# Fitting a nanobody to a GIY-YIG domain protein, one change at a time

The target is a bacterial protein annotated as containing a GIY-YIG domain, a fold best known from DNA-cutting enzymes. The binder is a nanobody, a single antibody domain that grips its target mainly through three loops, CDR1, CDR2 and CDR3. Residues in both chains are numbered sequentially from the first one shown.

Target sequence: MAIVYILFSETTNKIYTGSSHENDFSVRLKSHNAGKVRSTKFGKPWKLIHKEDFLTYNEARKRELFLKTGAGRNWIKNSVKIR

Starting nanobody: QVQLVESGGGLVQAGGSLRLSCAASGLTFSITPTGWFRQAPGKEREFVAAINSGGSTNYADSVKGRFTISRDNSKNTQYLQMNSLKPEDTAVYYCAANVRRYGPEGPVETYWGQGTQVTVSS

The two are predicted to dock like this:
């Protein structure tokens, strides 16, 4: 199983979209919040606001790539509540 | 409503073969990522095989060369052909699908069958 996840930073008021294997997600979130990920190191702390489960990493990666497009960002804006 | 129903499990001698089937309702397999997972007693559920949305296939290393996943779109059914079976293949086998229920840009939900028992005796 794999996941696509969306994180929110109250520090920068920005979102981050990523994917991982399901068993790796807690480690991935800790890495984001420890500043070990280049794209998110300045937005700590990050919190999970959206998650989608997939049978394979390949399918999760396809969804991640879509969510990083203009259409995907528009879907997030309209469909995912940011607190 | 999505339902997945597995069949074809049973008892088989080591070195033998079985073909599992998964019939679906409420979804169309030809456009849906689908796969097989298994769970042996006292172990976590593990990936076996999948067909991705583009039709490419993935296999766990432990089954490569022995197992083949396929679909018959006219019957809306996926199959797992299991050859050269080993006692370590003994498990409950689950059919799974990633289903988009809320339009083409919406999120995916994962649906599971009830499972079918495969027992491989030495």
């Amino acid at each position: 199983m794999a996941i696509v996840y969306i994180l929110f930073s109250e520090t920068t008021n920005k979102i981050y979209t990523g994917s991982s294997h399901e068993n790796d997600f807690s480690v991935r979130l800790k890495s984001h919040n420890a500043g070990k990920v280049r794209s998110t190191k300045f937005g700590k702390p990050w919190k999970l606001i959206h998650k989608e489960d997939f049978l394979t990493y390949n399918e999760a990666r396809k969804r991640e790539l879509f969510l990083k497009t203009g259409a995907g960002r528009n879907w997030i804006k309209n469909s995912v509540k940011i607190r | 409503q999505v339902q997945l129903v597995e069949s074809g499990g049973g008892l088989v001698q080591a070195g033998g073969s079985l073909r599992l089937s998964c019939a679906a309702s409420g979804l169309t397999f030809s456009i849906t990522p689908t796969g097989w997972f298994r769970q042996a007693p006292g172990k976590e559920r593990e990936f076996v095989a999948a067909i991705n949305s583009g039709g490419s296939t993935n296999y766990a290393d432990s089954v490569k060369g022995r197992f083949t996943i396929s679909r018959d779109n006219s019957k809306n059914t996926q199959y797992l052909q299991m050859n050269s079976l080993k006692p370590e293949d003994t498990a409950v086998y689950y059919c799974a699908a990633n289903v988009r229920r809320y339009g083409p840009e919406g999120p995916v939900e994962t649906y599971w069958g009830q499972g079918t028992q495969v027992t491989v005796s030495s």

## The site and the starting contacts

Everything below, structures and outcomes alike, comes from computation; nothing was measured in a laboratory, and whether any of these designs really binds is unknown.

The site on the target is mixed in character. Met1, Phe54, Leu55, Phe66 and Trp75 offer greasy or aromatic surface. Glu52, Asp53 and Glu59 are acidic, while Lys51, Lys62 and Arg63 are basic. Thr56 and Asn58 add small polar groups, and the strand from His50 to Phe54 has backbone that a binder can hydrogen-bond.

In the starting design, the binder's CDR3 covered most of this ground. Its Ala96 and Asn98 met the target's Leu55, Val108 sat on Phe54, and Thr110 touched Met1 and bonded to the backbone of Asp53. Pro107 lay against Glu52 and Trp75, and Glu105 reached Arg63 and Phe66. From CDR2, Asn52 bonded to Thr56 and Ser53 to Glu59 and Lys62, while Pro33 in CDR1 rested on Glu59. Each variant below was built on the best design so far, called the current lead.

## CDR3 beside Trp75

The first variant changed proline 107 to arginine. Its predicted affinity was about the same as the starting design's, so the lead stayed as it was. Both side chains lay against the target's Glu52 and Trp75, and arginine added a hydrogen bond to the backbone of Lys51. The contacts do not show why that extra bond brought no predicted gain.

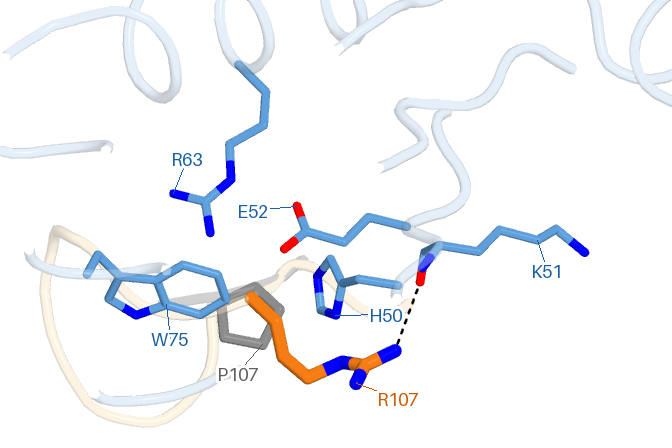
Proline 107 (gray) changed to arginine (orange) on the binder, near the target's Lys51, Glu52 and Trp75 (blue). The close-ups each come from a single predicted structure, whose polar contacts are dashed; the text follows the consensus of the predictions, so the two can differ.

## CDR2 and CDR3 around Thr56 and Leu55

The next variant made two changes, asparagine 52 to tyrosine in CDR2 and alanine 96 to phenylalanine in CDR3. It ranked lower than the current lead and was set aside. Before, Asn52 bonded to the target's Thr56 and Ala96 nestled against Leu55. The model gave no reliable placement for the variant, so its new contacts cannot be read. Two bulky aromatic rings may simply have been too large for places held by small side chains, but the pair was not separated.

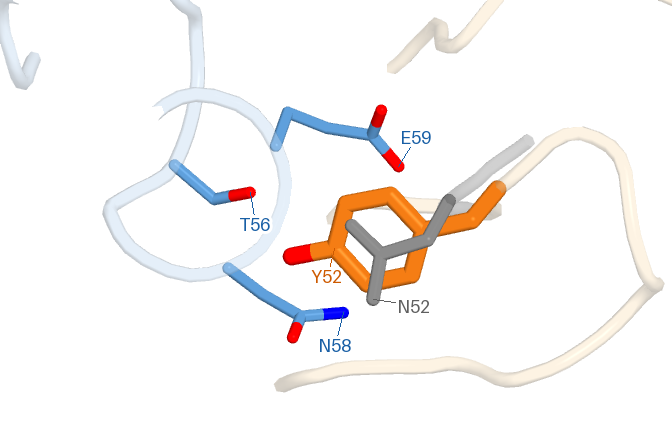
Asparagine 52 changed to tyrosine, laid onto the earlier design's pose near the target's Thr56, Asn58 and Glu59.

## CDR1 at Glu59, CDR3 at the strand

Another pair followed: proline 33 to serine in CDR1 and valine 108 to asparagine in CDR3. This was a much better predicted binder and became the current lead. Ser33 only grazed the target's Leu55 and Glu59, where proline had rested on Glu59. Asn108 kept valine's contact with Phe54, touched Glu52, and formed two hydrogen bonds: one from its own backbone to Glu52, one from its side chain to the backbone of Asp53. A polar side chain plausibly suits this exposed strand backbone better than valine, which cannot bond to it. The gain came despite lost CDR2 bonds to Thr56 and Glu59, and it belongs to the pair, not to either change alone.

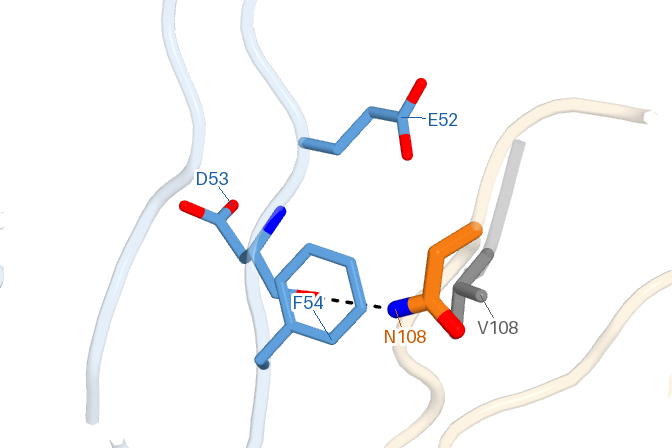
Valine 108 changed to asparagine on the binder, facing the target's Glu52, Asp53 and Phe54.

## CDR2 at Thr56, CDR3 at Leu55

Three changes came together next: serine 53 to arginine and asparagine 58 to glutamate in CDR2, and asparagine 98 to aspartate in CDR3. The trio was predicted to strengthen binding and was carried forward. Position 53 had no steady contact before or after. Glu58 settled against the target's Thr56, which Asn58 of the binder had only brushed, perhaps because glutamate is longer. Asp98 kept the same contacts as its predecessor, lying on Phe54 and Leu55 and bonding to Leu55's backbone. Nothing here shows which change mattered.

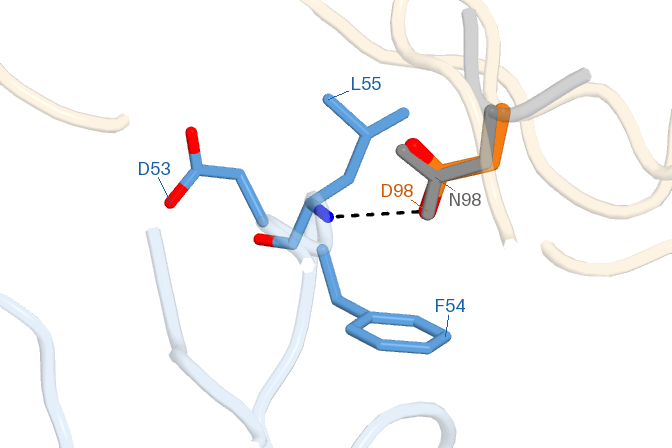
Asparagine 98 changed to aspartate on the binder, beside the target's Asp53, Phe54 and Leu55.

The following variant combined glycine 35 to methionine in CDR1, glutamate 58 to serine in CDR2 and asparagine 108 to methionine in CDR3. Predicted affinity decreased sharply, and the lead was kept. Gly35 had only skimmed the target's Leu55, but Glu58 had been resting on Thr56 and Asn108 had been bonding to Glu52 and Asp53. With no trustworthy pose for the variant, its contacts are unknown. One likely cost is that methionine's side chain cannot make asparagine's hydrogen bond to the Asp53 backbone, though the other two changes may share the blame.

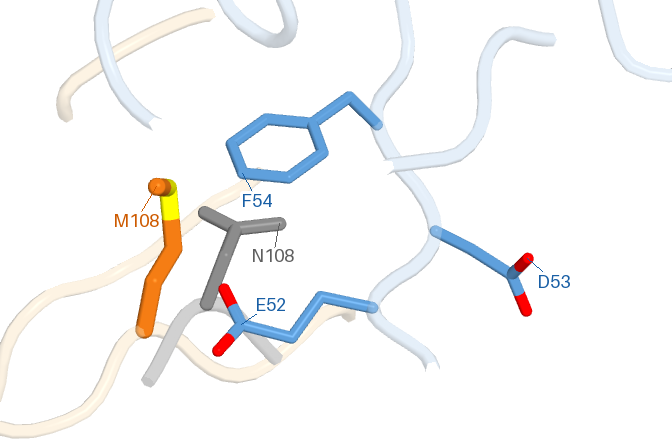
Asparagine 108 changed to methionine, laid onto the earlier design's pose near the target's Glu52, Asp53 and Phe54.

Alanine 96 to tyrosine was then tried alone. It was predicted to weaken binding greatly, and was not kept. Alanine had sat against the target's Leu55; the model could not place the tyrosine version with confidence. Size is the plainest explanation: a large ring probably does not fit where a single methyl group did.

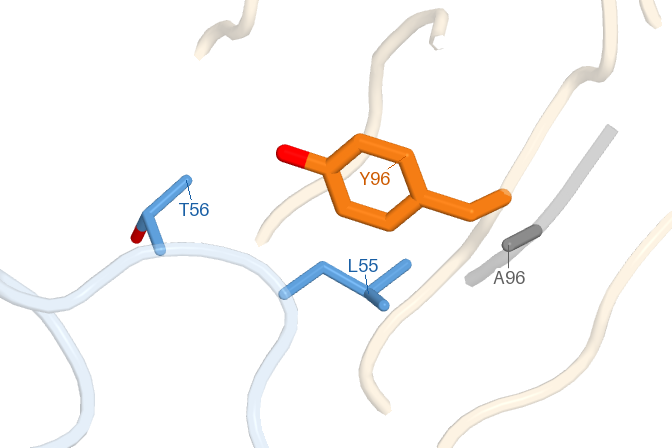
Alanine 96 changed to tyrosine on the binder, near the target's Leu55 and Thr56.

Next came a single reversal, aspartate 98 back to asparagine. The variant ranked lower, so aspartate stayed. Asn98 gave up its contact with the target's Phe54 and bonded to the backbone of Asp53 instead of Leu55, while Asn108 lost its backbone bond to Glu52 and Thr110 its bond to Asp53. Ser33 and Arg53 did gain contact with Glu59, evidently without making up the difference. In this setting, then, the predictions favored aspartate over asparagine at 98. The lost contacts fit that result, but do not explain why the two similar side chains settled differently.

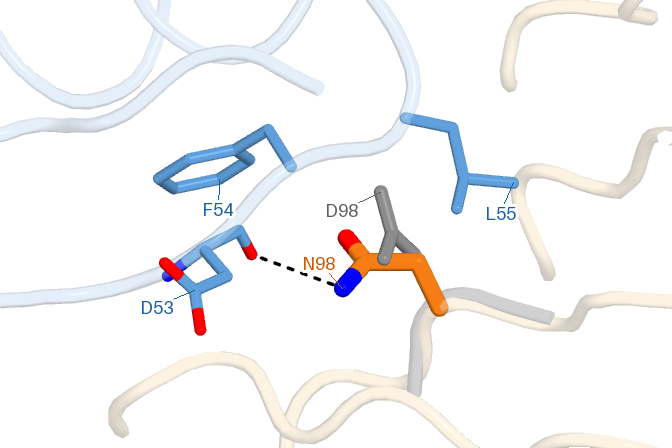
Aspartate 98 changed to asparagine on the binder, beside the target's Asp53, Phe54 and Leu55.

Its neighbor was changed next, alanine 97 to aspartate. This was a poorer predicted binder, and the lead did not move. Both side chains made only slight contact with the target's Leu55. New contacts appeared elsewhere, from Ser33 and Arg53 to Glu59 and from Asn52 to the target's Asn58, yet they did not rescue the prediction. A charged group beside greasy leucine is a likely drawback.

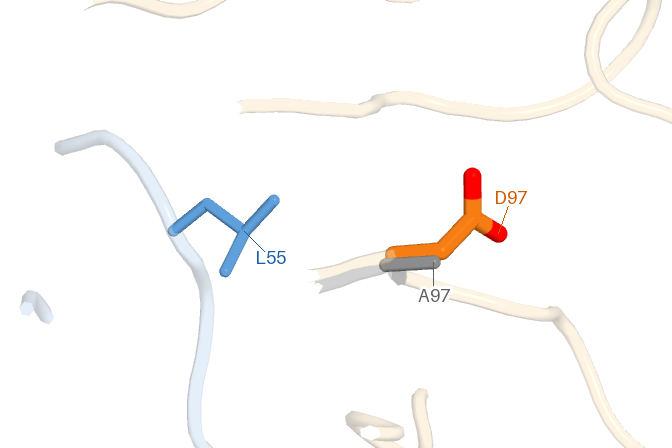
Alanine 97 changed to aspartate on the binder, next to the target's Leu55.

## CDR3 between Trp75 and Arg63

Proline 107 to arginine returned, now on the improved lead. This time it ranked higher, and it was carried forward. Arg107 lay against the target's Glu52 and Trp75, just as proline had, and Glu58 gained hydrogen bonds to Thr56 and Asn58. Arginine's positive charge may suit acidic Glu52, but that was equally true in the first attempt, so the value of this change seems to depend on the residues around it.

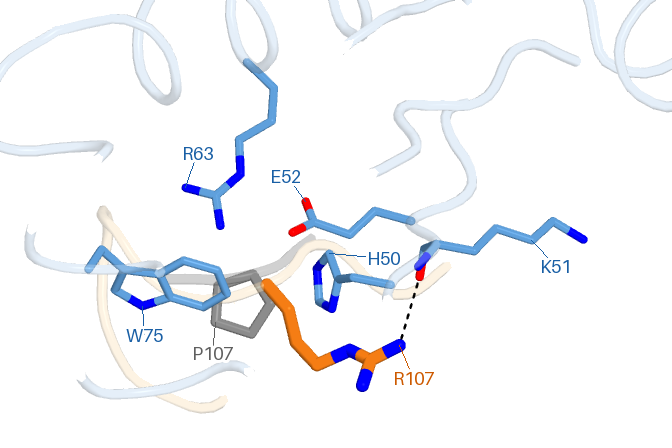
Proline 107 changed to arginine on the updated binder, near the target's His50, Glu52 and Trp75.

A pair came next: alanine 50 to serine in CDR2 and glycine 106 to aspartate in CDR3. Predicted binding was much weaker, and the pair was dropped. Position 50 grazed the target's Thr56 either way. Asp106 kept glycine's backbone bond to Arg63 and added one to Trp75, but Glu105 lost its backbone bond to Arg63 and its contact with Phe66, and Ala96 lost Leu55. Replacing glycine, the smallest residue, may have disturbed the loop around it, though the two changes were never split.

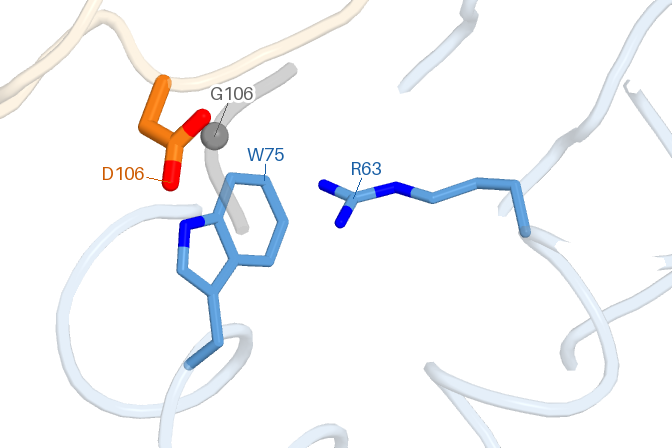
Glycine 106 changed to aspartate on the binder, near the target's Arg63 and Trp75.

## CDR1 away from the surface

Phenylalanine 29 to serine altered a CDR1 residue with no steady target contact. Even so, the variant ranked far lower and was discarded. Serine touched nothing on the target either, but Glu58 lost its bond to Thr56 and its contact with the target's Asn58, and Asn108 lost its backbone bond to Glu52. A large aromatic residue may help hold the nanobody's own loops in shape, a job small, polar serine would do poorly.

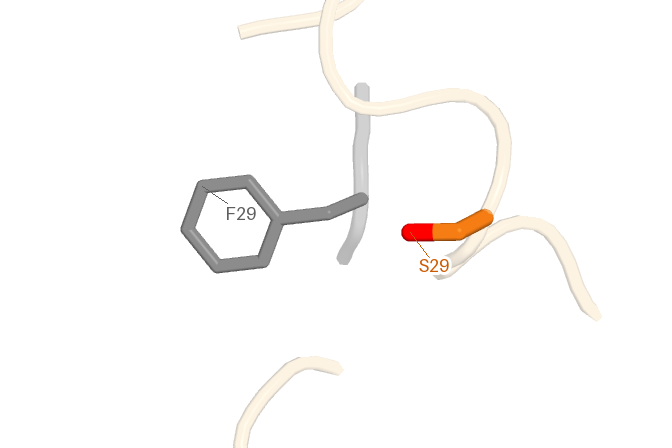
Phenylalanine 29 changed to serine on the binder, with no target residue close enough to be drawn.

## CDR3 at Arg63 and Phe66

Two adjacent changes followed, glutamate 105 to valine and glycine 106 to tyrosine. Together they made a much poorer predicted binder, and the lead was retained. Glu105 had formed backbone bonds to the target's Arg63 and Trp75 and lain against Phe66, while Gly106 had also bonded to Arg63 through its backbone. The variant's pose was too uncertain to compare. Valine removes a negative charge near basic Arg63 and tyrosine adds bulk where there was none; either could have hurt.

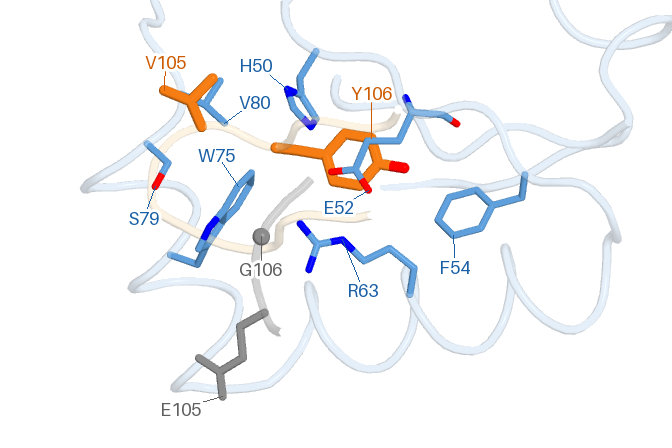
Glutamate 105 changed to valine and glycine 106 to tyrosine, laid onto the earlier design's pose near the target's Arg63 and Trp75.

## CDR3 at Met1

Threonine 110 to valine was a single change near the end of CDR3. It was predicted to strengthen binding and became the current lead. Thr110 had touched the target's Met1 and bonded to the backbone of Asp53. Val110 gave up that bond but lay against Met1, Asp53, Phe54 and Leu55. A nonpolar side chain plausibly suits this largely greasy patch. In CDR2, Asn52 now bonded to Thr56 rather than Glu59, while Glu58 lost its bonds to Thr56 and Asn58.

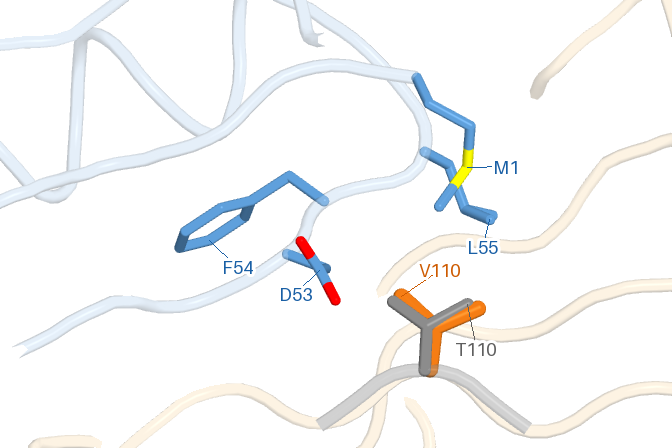
Threonine 110 changed to valine on the binder, among the target's Met1, Asp53, Phe54 and Leu55.

## CDR1 and CDR2 along Thr56 to Lys62

Three changes were then combined: threonine 34 to proline, asparagine 52 to aspartate and aspartate 98 to serine. The result was a lower predicted affinity, and the lead stood. Position 34 merely skimmed the target's Leu55 throughout. Asp52 formed a salt bridge with Lys62 but lost asparagine's bond to Thr56 and sat close to Glu59, where two negative charges probably repel. Ser98 still touched Leu55 but lost the bond to its backbone and the contact with Phe54. The drop cannot be assigned to one of the three.

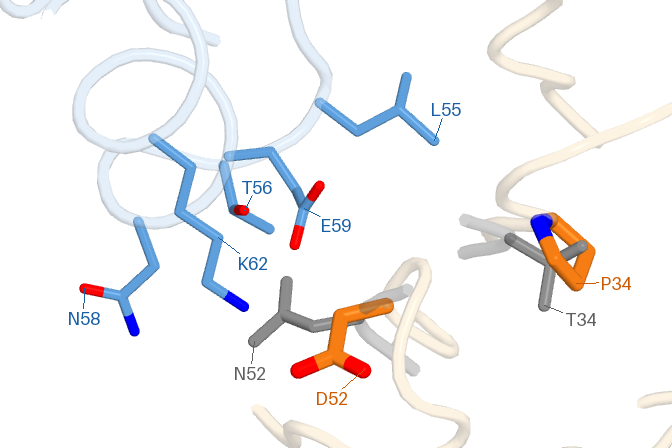
Asparagine 52 changed to aspartate and threonine 34 to proline on the binder, near the target's Leu55, Thr56, Glu59 and Lys62.

Serine 33 to glutamate was tested by itself. Predicted binding weakened greatly, so serine remained. Glu33 made more contacts than serine had, touching the target's Leu55, Thr56 and Glu59 and bonding to Thr56. It also placed a negative charge near that of Glu59, the likely problem, and CDR2 lost Asn52's bond to Thr56 and Arg53's backbone bond to Glu59.

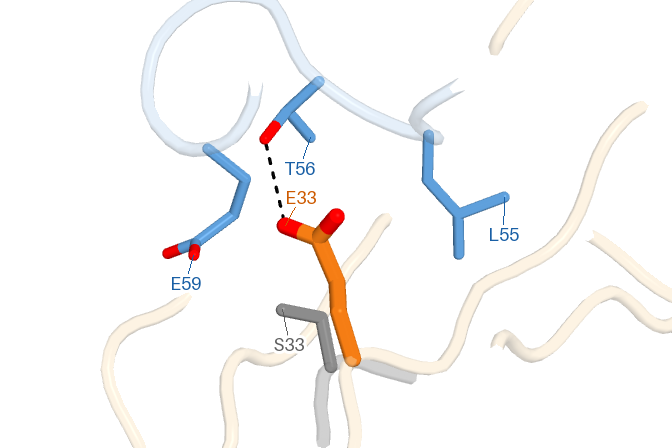
Serine 33 changed to glutamate on the binder, near the target's Leu55, Thr56 and Glu59.

The same position then went from serine to asparagine, which is polar but uncharged. This too ranked lower than the lead, though not by the wide margin seen with glutamate. Asn33 rested on the target's Glu59. Asn52 switched its bond from Thr56 to Glu59 and lost its packing there, while Glu58 regained bonds to Thr56 and Asn58. Asparagine's extra size may have crowded CDR2, but the mixed gains and losses do not settle it.

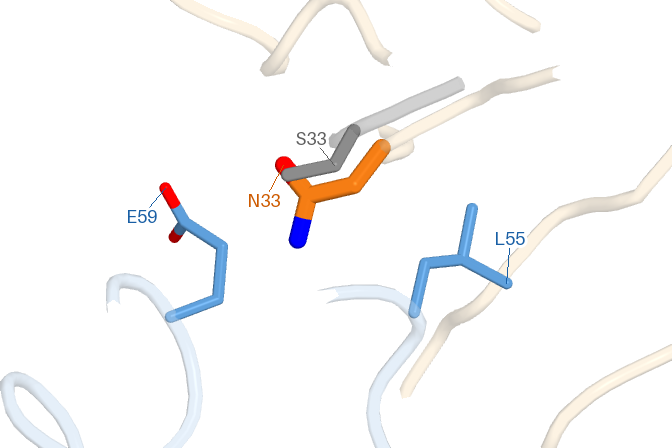
Serine 33 changed to asparagine on the binder, near the target's Leu55 and Glu59.

## CDR2 and CDR3 together

Another trio changed glutamate 58 to phenylalanine, glutamate 105 to lysine and arginine 107 to lysine. Predicted affinity fell steeply, and none of the three was kept. Phe58 moved from the target's Thr56 to its Asn58, and both Phe47 and Asn52 lost contact with Thr56. Lys105 kept glutamate's contacts with Arg63 and Phe66, but put a positive charge near basic Arg63, a probable penalty. Lys107 still lay against His50, Glu52 and Trp75 but lost arginine's bond to the Lys51 backbone. The three effects cannot be separated.

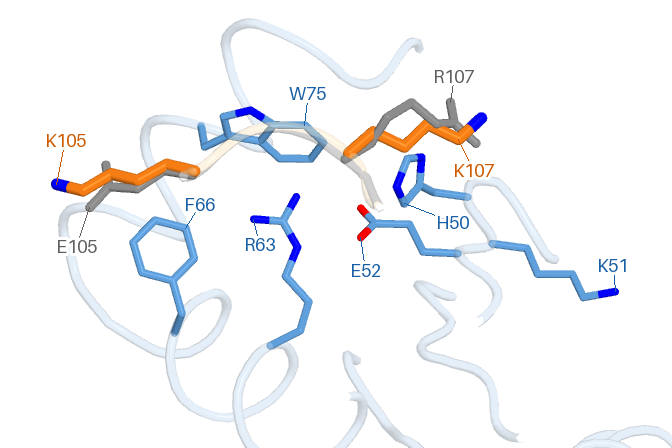
Arginine 107 and glutamate 105 both changed to lysine on the binder, near the target's Lys51, Glu52, Arg63 and Phe66.

## The design that came out ahead

The best design was the one that gained valine 110. It differs from the start by serine 33, arginine 53, glutamate 58, aspartate 98, arginine 107, asparagine 108 and valine 110, and is predicted to bind far more strongly than the starting nanobody.

Best design: QVQLVESGGGLVQAGGSLRLSCAASGLTFSITSTGWFRQAPGKEREFVAAINRGGSTEYADSVKGRFTISRDNSKNTQYLQMNSLKPEDTAVYYCAADVRRYGPEGRNEVYWGQGTQVTVSS

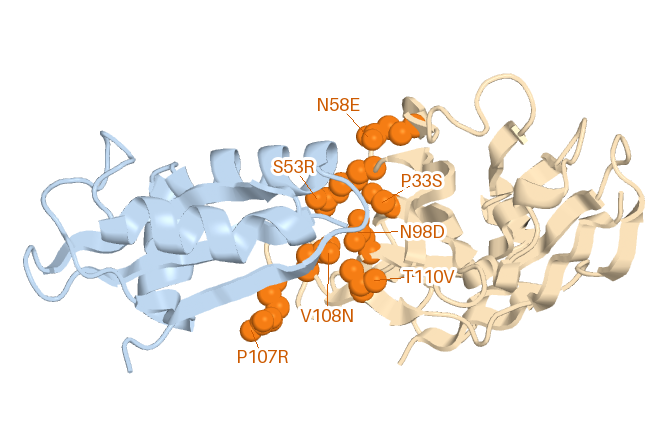
The whole complex, with the target in pale blue, the binder in pale orange and the side chains that differ from the start as orange spheres.

## What this target wants from a binder

The predictions favor a CDR3 that alternates its chemistry along the target's strand. Position 110 wants a nonpolar side chain: valine against Met1, Phe54 and Leu55 beat threonine in a direct test. Position 108 appears to want a polar one, since asparagine can bond to the strand's backbone, although it was only tested alongside other changes. Position 98 favors aspartate over asparagine when changed alone, and serine did no better as part of a trio.

Facing Leu55, position 96 should stay small; tyrosine alone was heavily penalized, and phenylalanine fared poorly in a pair. Position 97 is better as alanine than as aspartate. Arginine at 107 is favored beside Glu52 and Trp75, but only once the surrounding interface had improved. Glutamate 105 and glycine 106 look worth keeping near Arg63, with the caution that neither was ever changed alone.

Around Glu59, avoid adding negative charge. Small serine at 33 was preferred to both glutamate and asparagine, and asparagine at 52 outlasted tyrosine and aspartate, each tried only in combination. Glutamate at 58, resting on Thr56, was likewise favored over serine and phenylalanine in mixed variants. Arginine 53 arrived in a successful trio, and its own worth is untested. Finally, leave phenylalanine 29 in place: a residue that never touches the target can still matter to the predicted fit.